Questions and Predictions on a Nanobody Against a Microviridae Nonstructural Protein

The target is a nonstructural protein from an unclassified member of the Microviridae, a family of small single-stranded DNA phages. The binder is a nanobody of 121 residues. The structures and effects described here all come from computation on modelled interfaces; none has been measured by experiment. Residues are numbered sequentially along each chain, not by an antibody scheme.

Target sequence: MKIKIYATKDTVIGAYMKPFYMHNDMEAQRSFALAMQDENSENRKIAKDLQLYRIGEFDDETGEIKPDCEYLAKGSDYIKSEKGE
Starting design: QVQLVESGGGLVQAGGSLRLSCAASGYTDGIVLVGWFRQAPGKEREGVAAMFEVDDRTLYADSVKGRFTISRDKGKNTVYLQMDSLKPEDTATYYCAALYFDRGGKPSAQWGQGTQVTVSS

Structure prediction before any mutation:
């Protein structure tokens, strides 16, 4: 079993928001994109200041708990030209 | 940096119980998850259980489900592994490890030094 851990960084505050976990980067990016596109959310207004990172992984078969710090996306990548790219 | 110290290991008869403790000290504010791992002689290290700080979600290896329980005391910065119905194949050195954000905001991992669990038949 392999779980990857992700967090959204608020670049204005300089801090990571609550971590979450997914099986792969694509799932995390999809979840992040949906959060950016949610019209009922403050995320859309601050999307340019939010960044998605993979921060680590846990794998019980290999016995690994591995830190990582890989930038994956910024919030504005998912809200520009939502209707007319 | 986080420091992790395991305790509670020892010799126990099959069918018995032990509780392991993983005490965290130093910069503990950034802990993301704490996991238990084990390594028997001649075998590769494997994950046993993990607990996420944010929501206390737990994960267990199939070989220990229903017998082991991970828990924590947030006030003492301590994570526990309650091991019930122990079997000789549970004999191993048990390690705790943490994924955490260090003081500079960088993801990091720290491992404890291990505690021996021996289950005799």
């Amino acid at each position: 079993m392999k779980i990857k851990i992700y967090a959204t960084k608020d670049t204005v505050i300089g801090a990571y928001m609550k971590p979450f976990y997914m099986h792969n980067d694509m799932e995390a990016q999809r979840s992040f994109a949906l959060a950016m596109q949610d019209e009922n959310s403050e995320n859309r207004k601050i999307a340019k200041d939010l960044q998605l990172y993979r921060i680590g992984e846990f794998d019980d078969e290999t016995g690994e708990i591995k830190p990582d710090c890989e930038y994956l996306a910024k919030g504005s990548d998912y809200i520009k030209s939502e209707k007319g790219e | 940096q986080v420091q992790l110290v395991e305790s509670g290991g020892g010799l126990v008869q099959a069918g018995g119980s032990l509780r392991l403790s993983c005490a965290a000290s130093g910069y503990t504010d950034g802990i993301v998850l704490v996991g238990w791992f084990r390594q028997a002689p001649g075998k590769e290290r494997e994950g046993v259980a993990a607990m996420f700080e944010v929501d206390d979600r737990t994960l267990y290896a199939d070989s220990v489900k229903g017998r082991f329980t991970i828990s924590r005391d947030k006030g003492k910065n301590t994570v526990y592994l309650q091991m019930d119905s122990l079997k000789p194949e549970d004999t191993a050195t048990y390690y705790c490890a943490a994924l955490y954000f260090d003081r500079g905001g960088k993801p990091s991992a720290q491992w404890g030094q291990g505690t021996q669990v021996t289950v005799s038949s």

In its model, the starting nanobody lies across a largely hydrophobic face of the target, built mostly from strands. From CDR3, binder L99 covers target I5, G56, I65 and P67, F101 reaches Y16 and I55, and P107 rests on I55, D68 and C69. From CDR2, binder F52 meets I5 and Y21, R57 hydrogen-bonds to Y21, and L59 touches M1. CDR1 adds V32 and L33. The framework helps too: the side chain of binder R45 hydrogen-bonds to the backbone of target G63, and the backbones of binder G47 and target D60 pair. This design is the first reference; each variant below is compared with the reference of its moment.

1. Is the variant with P to A at position 107 a stronger or weaker binder than the reference? Prediction: Weaker, by a wide margin, so the reference stays. In the reference, this CDR3 proline packs against target I55, D68 and C69. With alanine, the model no longer places the residue confidently, so no replacement contacts can be read. A likely reason is size: alanine offers less surface to cover I55.

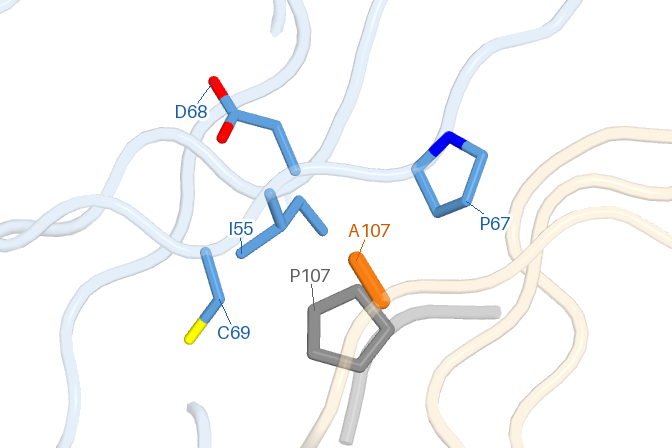
P to A at position 107, with the variant laid onto the earlier design's pose, near target I55, P67, D68 and C69; the old side chain is gray, the new one orange and the target blue. Only one of the repeated predictions is pictured each time, with dashes for its possible hydrogen bonds; the text follows the consensus of the predictions, so the two can differ.

2. Does R to Y at position 57 compromise recognition of the target? Prediction: No, recognition improves greatly, and this variant becomes the reference. R57, in CDR2, both hydrogen-bonds to target Y21 and packs against it. Y57 gives up the hydrogen bond but keeps the packing, while neighbouring binder D55 gains contact with the same Y21. An aromatic ring is a reasonable partner for another, but these contacts alone hardly account for so large a gain.

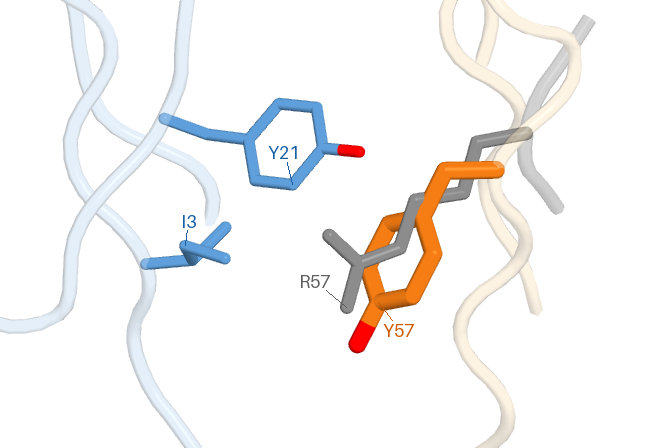
R to Y at position 57, near target I3 and Y21.

3. With L to M at position 33, is binding to the target tightened or loosened? Prediction: Seemingly neither; the two are about level, and the reference is kept. This CDR1 leucine packs on target F58 and I65. Methionine holds both and adds I5. Both side chains are hydrophobic and similar in size, which probably explains why the exchange matters so little.

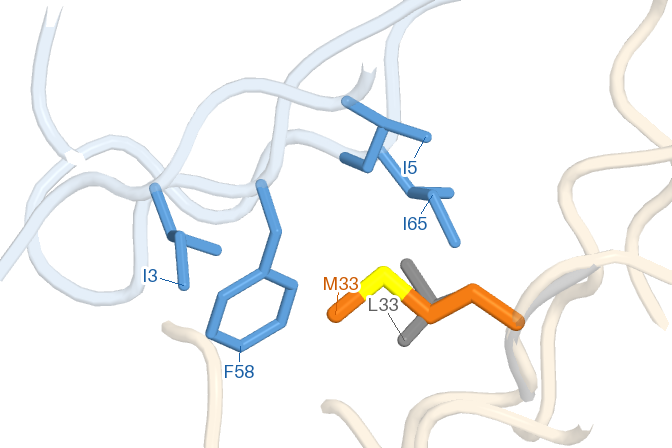
L to M at position 33, near target I3, I5, F58 and I65.

4. With respect to the target, is the variant combining L to R at position 59, P to T at position 107 and A to Y at position 109 predicted to be an improvement on the reference? Prediction: No, a large step backward, and it is not carried forward. In the reference, L59 in CDR2 packs on target M1 and I3, P107 on I55 and D68, and A109 on P67. None of the three replacements settles into a confident position. Placing a charged arginine by hydrophobic M1 and I3 is a plausible problem, but the mutations came together and their shares can't be separated.

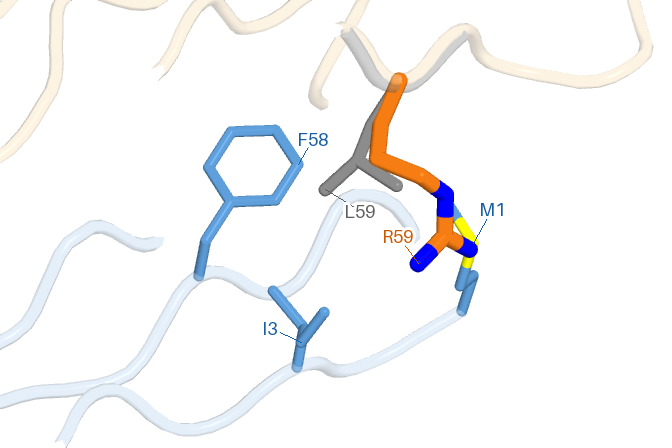
L to R at position 59, with the variant laid onto the earlier design's pose, near target M1, I3 and F58.

5. True or false: compared with the reference, L to M at position 33, L to F at position 59 and F to W at position 101 together change binding to the target very little. Prediction: False; binding improves, and this variant becomes the reference. F59 keeps target M1 and I3 and adds Y21. W101, in CDR3, keeps Y16 and I55 and adds A7 and P19. M33 again adds I5. Binder D55 loses its contacts with Y21, evidently a tolerable cost. The larger aromatic side chains probably cover more hydrophobic surface. Since the change at position 33 was neutral alone, the gain more likely lies with position 59, position 101 or both.

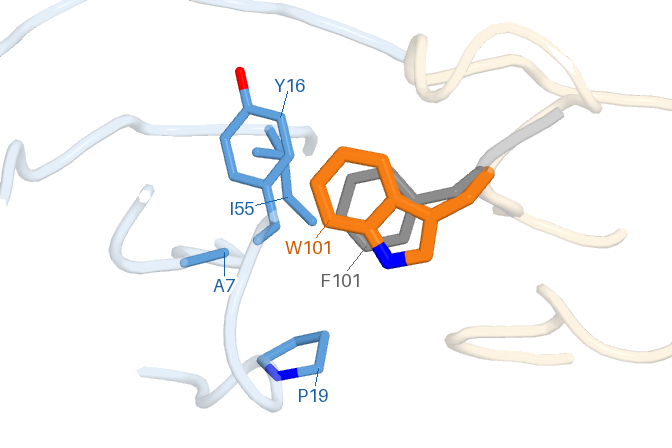
F to W at position 101, near target A7, Y16, P19 and I55.

6. I was wondering whether F to L at position 59, P to V at position 107 and A to K at position 109 make this nanobody a weaker binder of the target. Prediction: Yes, a much weaker binder, and the reference stands. F59 had packed on target M1, I3 and Y21, P107 on I55, P67, D68 and C69, and A109 on P67. The model gives no trustworthy placement for any of the new residues. Lysine's charge may sit poorly beside hydrophobic P67, though the blame can't be divided among the three.

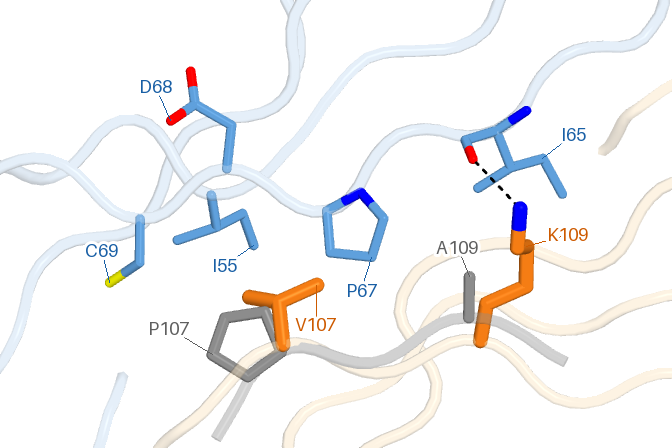
P to V at position 107 and A to K at position 109, near target I55, I65, P67, D68 and C69.

7. Is the variant with V to I at position 32 and Y to D at position 57 a stronger or weaker binder than the reference? Prediction: Stronger, and it becomes the reference. In CDR1, I32 contacts target P19 just as V32 did. In CDR2, D57 still packs on Y21 and now hydrogen-bonds to it as well. That polar link is a possible source of the gain, but the two mutations were not tested apart.

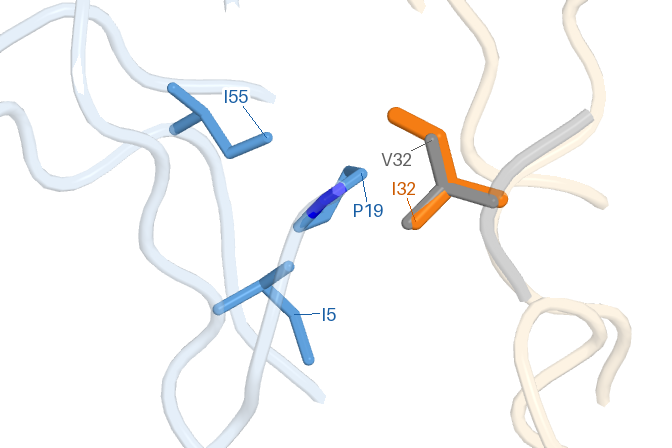
V to I at position 32, near target I5, P19 and I55.

8. Does the pair F to Y at position 52 and A to F at position 97 compromise recognition of the target? Prediction: Yes, recognition is badly compromised, and the reference is kept. F52, in CDR2, packs on target I5, P19, F20 and Y21, while A97, in CDR3, makes only a marginal contact with I65. Neither new residue is placed with confidence. Phenylalanine is far bulkier than alanine and may not fit at position 97, but the pair leaves this unproven.

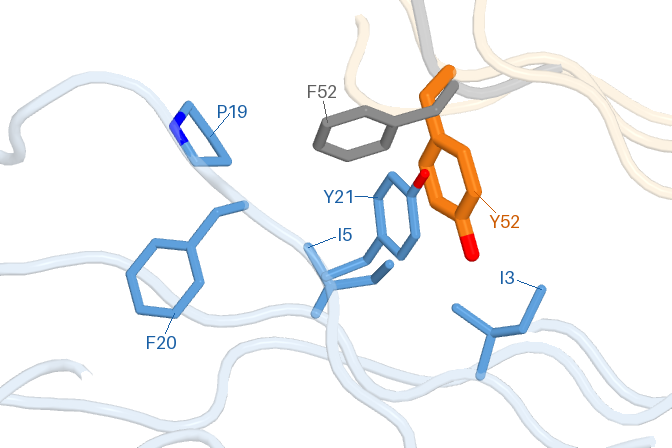
F to Y at position 52, with the variant laid onto the earlier design's pose, near target I3, I5, P19, F20 and Y21.

9. With I to V at position 32 and L to I at position 99, is binding to the target tightened or loosened? Prediction: Loosened, and severely, so the reference remains. V32 keeps target P19 and gains I5. In CDR3, however, I99 holds only G56 and I65, where L99 also covered I5 and P67. Leucine and isoleucine are equally hydrophobic but differently shaped, so the lost coverage at position 99 is the likelier cause, though not an isolated one.

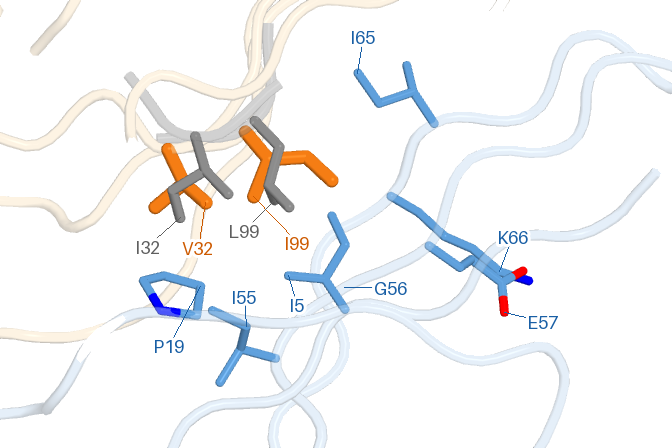
L to I at position 99 and I to V at position 32, near target I5, P19, I55, G56, E57, I65 and K66.

10. With respect to the target, would you kindly let me know whether G to R at position 105, P to V at position 107 and A to K at position 109 are together predicted to improve on the reference? Prediction: No, a large step backward, and nothing is carried forward. G105, in CDR3, only grazes target Y16, whereas P107 packs on I55, P67, D68 and C69, and A109 on P67. All three replacements lack a dependable position in the model. The variant brings two positive charges and much extra bulk to a compact stretch, a plausible but unseparated cause.

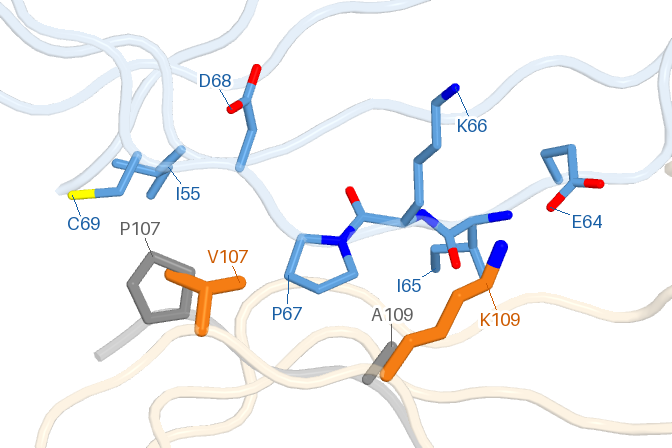
P to V at position 107 and A to K at position 109, with the variant laid onto the earlier design's pose, near target I55, E64, I65, K66, P67, D68 and C69.

11. True or false: compared with the reference, A to L at position 109 changes binding to the target very little. Prediction: False; binding deteriorates sharply, and the reference stays. L109 keeps target P67 and even adds I65, and binder F59 gains F58. Elsewhere, though, M33 loses I5, F37 loses F58, and R45 loses its hydrogen bond to the backbone of G63. The larger side chain probably needs room that only a shift of the surrounding interface can supply.

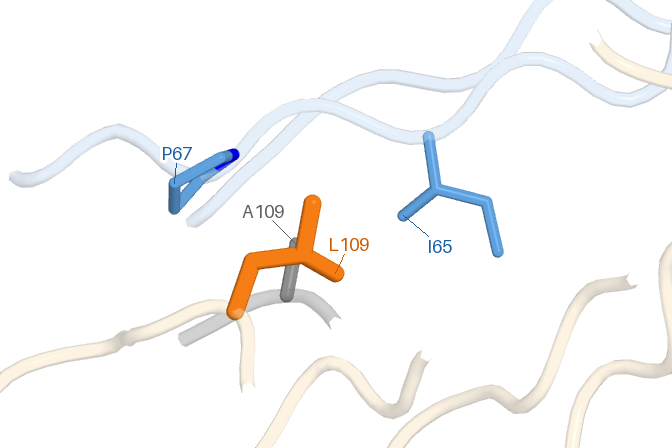
A to L at position 109, near target I65 and P67.

12. I was wondering whether D to H at position 57 and W to F at position 101 make this nanobody a weaker binder of the target. Prediction: Not weaker, just equivalent, and the reference is retained. H57 still hydrogen-bonds to target Y21 and packs on it. F101 keeps Y16, P19 and I55 but drops A7. Binder D55 gains a hydrogen bond to Y21, while P107 loses P67. The main contacts survive, which fits the even result, although opposing effects could also be cancelling.

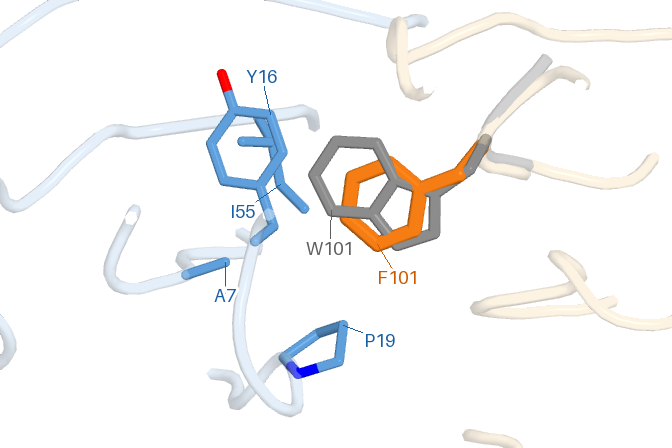
W to F at position 101, near target A7, Y16, P19 and I55.

13. Is the variant with L to F at position 99 and S to V at position 108 a stronger or weaker binder than the reference? Prediction: Weaker, by a wide margin, so the reference holds. L99 packs on target I5, G56, I65 and P67; S108, also in CDR3, scarcely meets P67. Neither replacement has a reliable position. The bulkier ring at 99 may not fit, but this pair alone can't show which mutation does the harm.

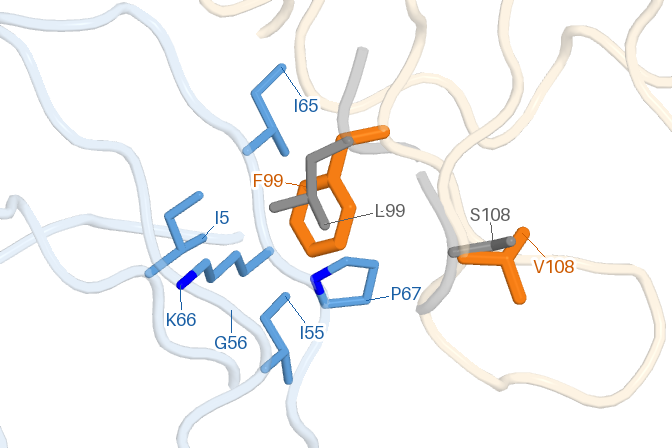
L to F at position 99 and S to V at position 108, near target I5, I55, G56, I65, K66 and P67.

14. Does the combination of I to P at position 32, F to Y at position 59 and L to N at position 99 compromise recognition of the target? Prediction: Yes, severely, and the reference is unchanged. The residues replaced had packed on target P19 (I32), on M1, I3 and Y21 (F59), and on I5, G56, I65 and P67 (L99). No new residue is confidently placed. Polar asparagine is a poor match for the hydrophobic surroundings of position 99, though the other two mutations may contribute.

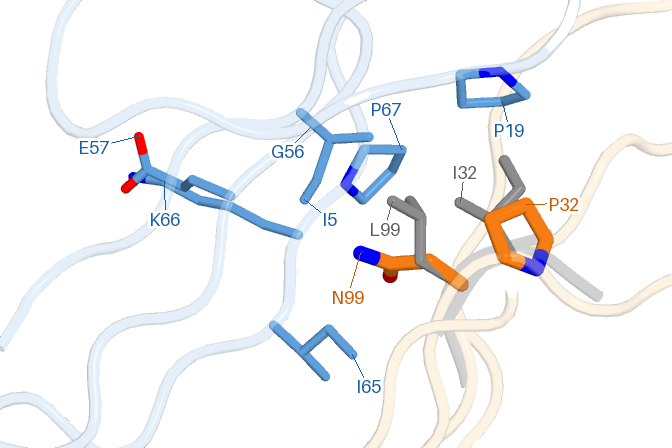
L to N at position 99 and I to P at position 32, with the variant laid onto the earlier design's pose, near target I5, P19, G56, E57, I65, K66 and P67.

15. With L to F at position 99 and nothing else altered, is binding to the target tightened or loosened? Prediction: Loosened, and by a large amount; the reference stays. This isolates one half of the pair in paragraph 13: the phenylalanine is damaging by itself. L99 contacts target I5, G56, I65 and P67, whereas F99 has no confident placement. Both residues are hydrophobic, so size or shape is the likelier obstacle.

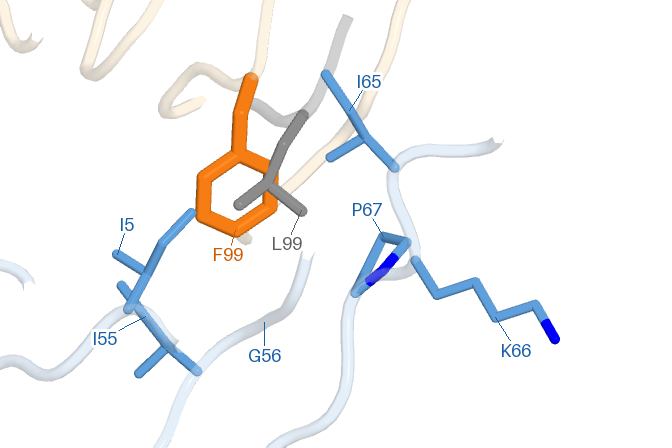
L to F at position 99, near target I5, I55, G56, I65, K66 and P67.

16. With respect to the target, is the variant with F to Y at position 52 and A to G at position 98 predicted to be an improvement on the reference? Prediction: No, a large step backward, and it is set aside. The side chain of Y52 hydrogen-bonds to the backbone of target P19 and F20 and still packs on P19, F20 and Y21, but it loses I5. G98, in CDR3, touches I65 as slightly as A98 did, and binder L99 loses G56. The added polar hydroxyl may suit this hydrophobic spot poorly, yet the contacts don't fully explain so large a drop.

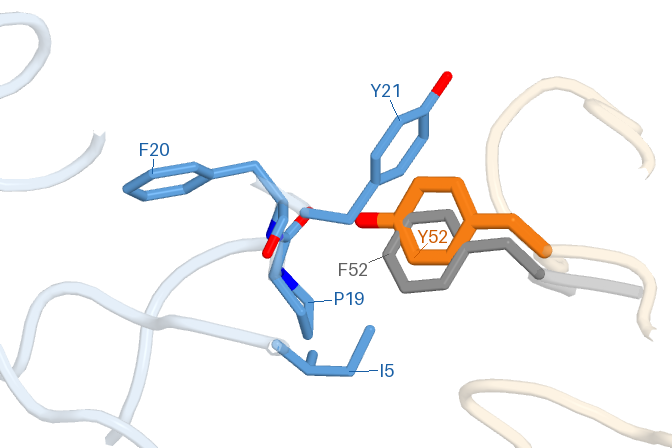
F to Y at position 52, near target I5, P19, F20 and Y21.

17. True or false: compared with the reference, M to L at position 33 changes binding to the target very little. Prediction: True; the two are about equal, and the reference is kept. L33 retains target F58 and I65 and gives up only I5. This mirrors paragraph 3 in a changed background, and again two similar hydrophobic side chains appear interchangeable.

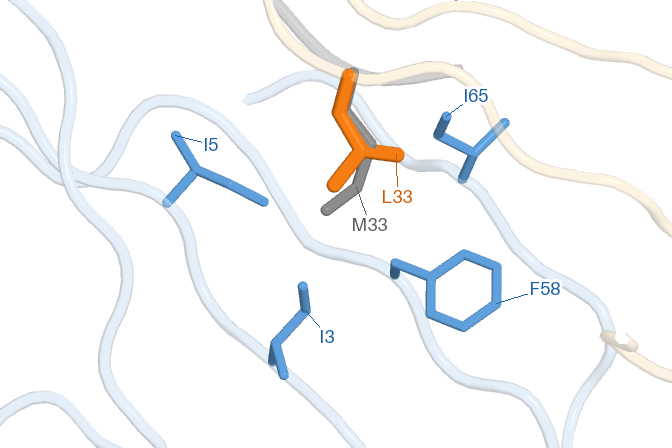
M to L at position 33, near target I3, I5, F58 and I65.

18. I was wondering whether A to W at position 50, F to Y at position 52 and D to S at position 55 make this nanobody a weaker binder of the target. Prediction: Yes, a far weaker binder, and the reference stands. The nanobody is modelled in a different pose. A50 had packed on target F58, and F52 on I5, P19, F20 and Y21. Now W50 and Y52 both hydrogen-bond to the backbone of L72, Y52 also meets A73, D77 and Y78, and S55 hydrogen-bonds to D77. Tryptophan's bulk at position 50 may block the old arrangement, but the three mutations are not separated.

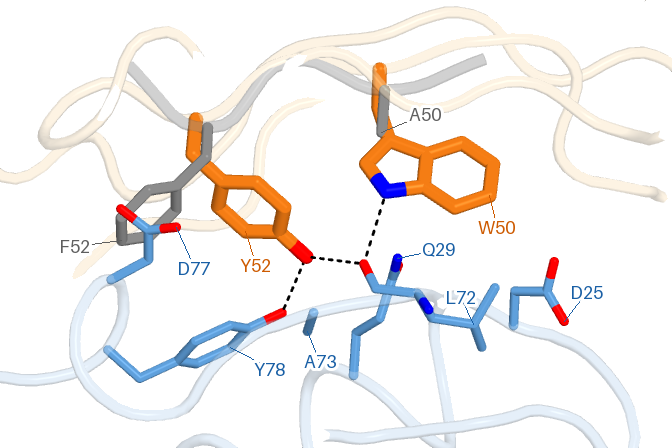
F to Y at position 52 and A to W at position 50, with the old binder laid onto the new pose, near target D25, Q29, L72, A73, D77 and Y78.

The best design overall is therefore the variant from paragraph 7, predicted to bind far better than the start. It carries I32, M33, D57, F59 and W101.

Final design: QVQLVESGGGLVQAGGSLRLSCAASGYTDGIIMVGWFRQAPGKEREGVAAMFEVDDDTFYADSVKGRFTISRDKGKNTVYLQMDSLKPEDTATYYCAALYWDRGGKPSAQWGQGTQVTVSS

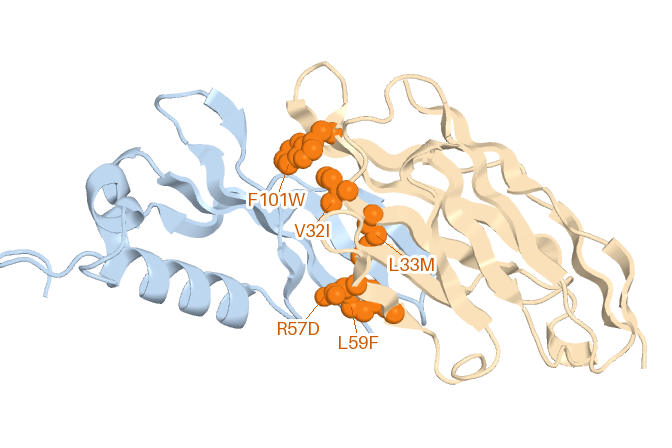
The whole final complex, with the target pale blue, the binder pale orange and the side chains that differ from the start shown as orange spheres.

What does this target want from a binder? The predictions favor a hydrophobic surface with a few well-placed polar contacts. In CDR3, leucine at position 99 is central, covering target I5, G56, I65 and P67; phenylalanine fails there alone, and isoleucine and asparagine fail in combinations. Proline at 107 is favored over alanine, and variants with threonine or valine there also fare badly, alongside other mutations. Position 109 favors small alanine: leucine alone is harmful, and tyrosine and lysine appear only in failing combinations. Position 101 wants a large aromatic, with no clear preference between tryptophan and phenylalanine.

In CDR2, phenylalanine at 52 is the safer choice, since tyrosine appears in three poor variants, though never alone. Phenylalanine at 59 is part of a gain, while leucine, tyrosine and arginine there occur in losing combinations. At 57, tyrosine clearly beats arginine; aspartate and histidine both hydrogen-bond to target Y21 and look serviceable, though each was tested with a second mutation. In CDR1, position 33 accepts leucine or methionine, and the choice of valine or isoleucine at 32 remains unresolved.

The framework contacts of R45 with G63 and E64, and of G47 with D60, are worth preserving, though neither residue was varied. The main things to avoid are extra bulk where CDR3 is tightly packed and charge or polarity facing the hydrophobic strands.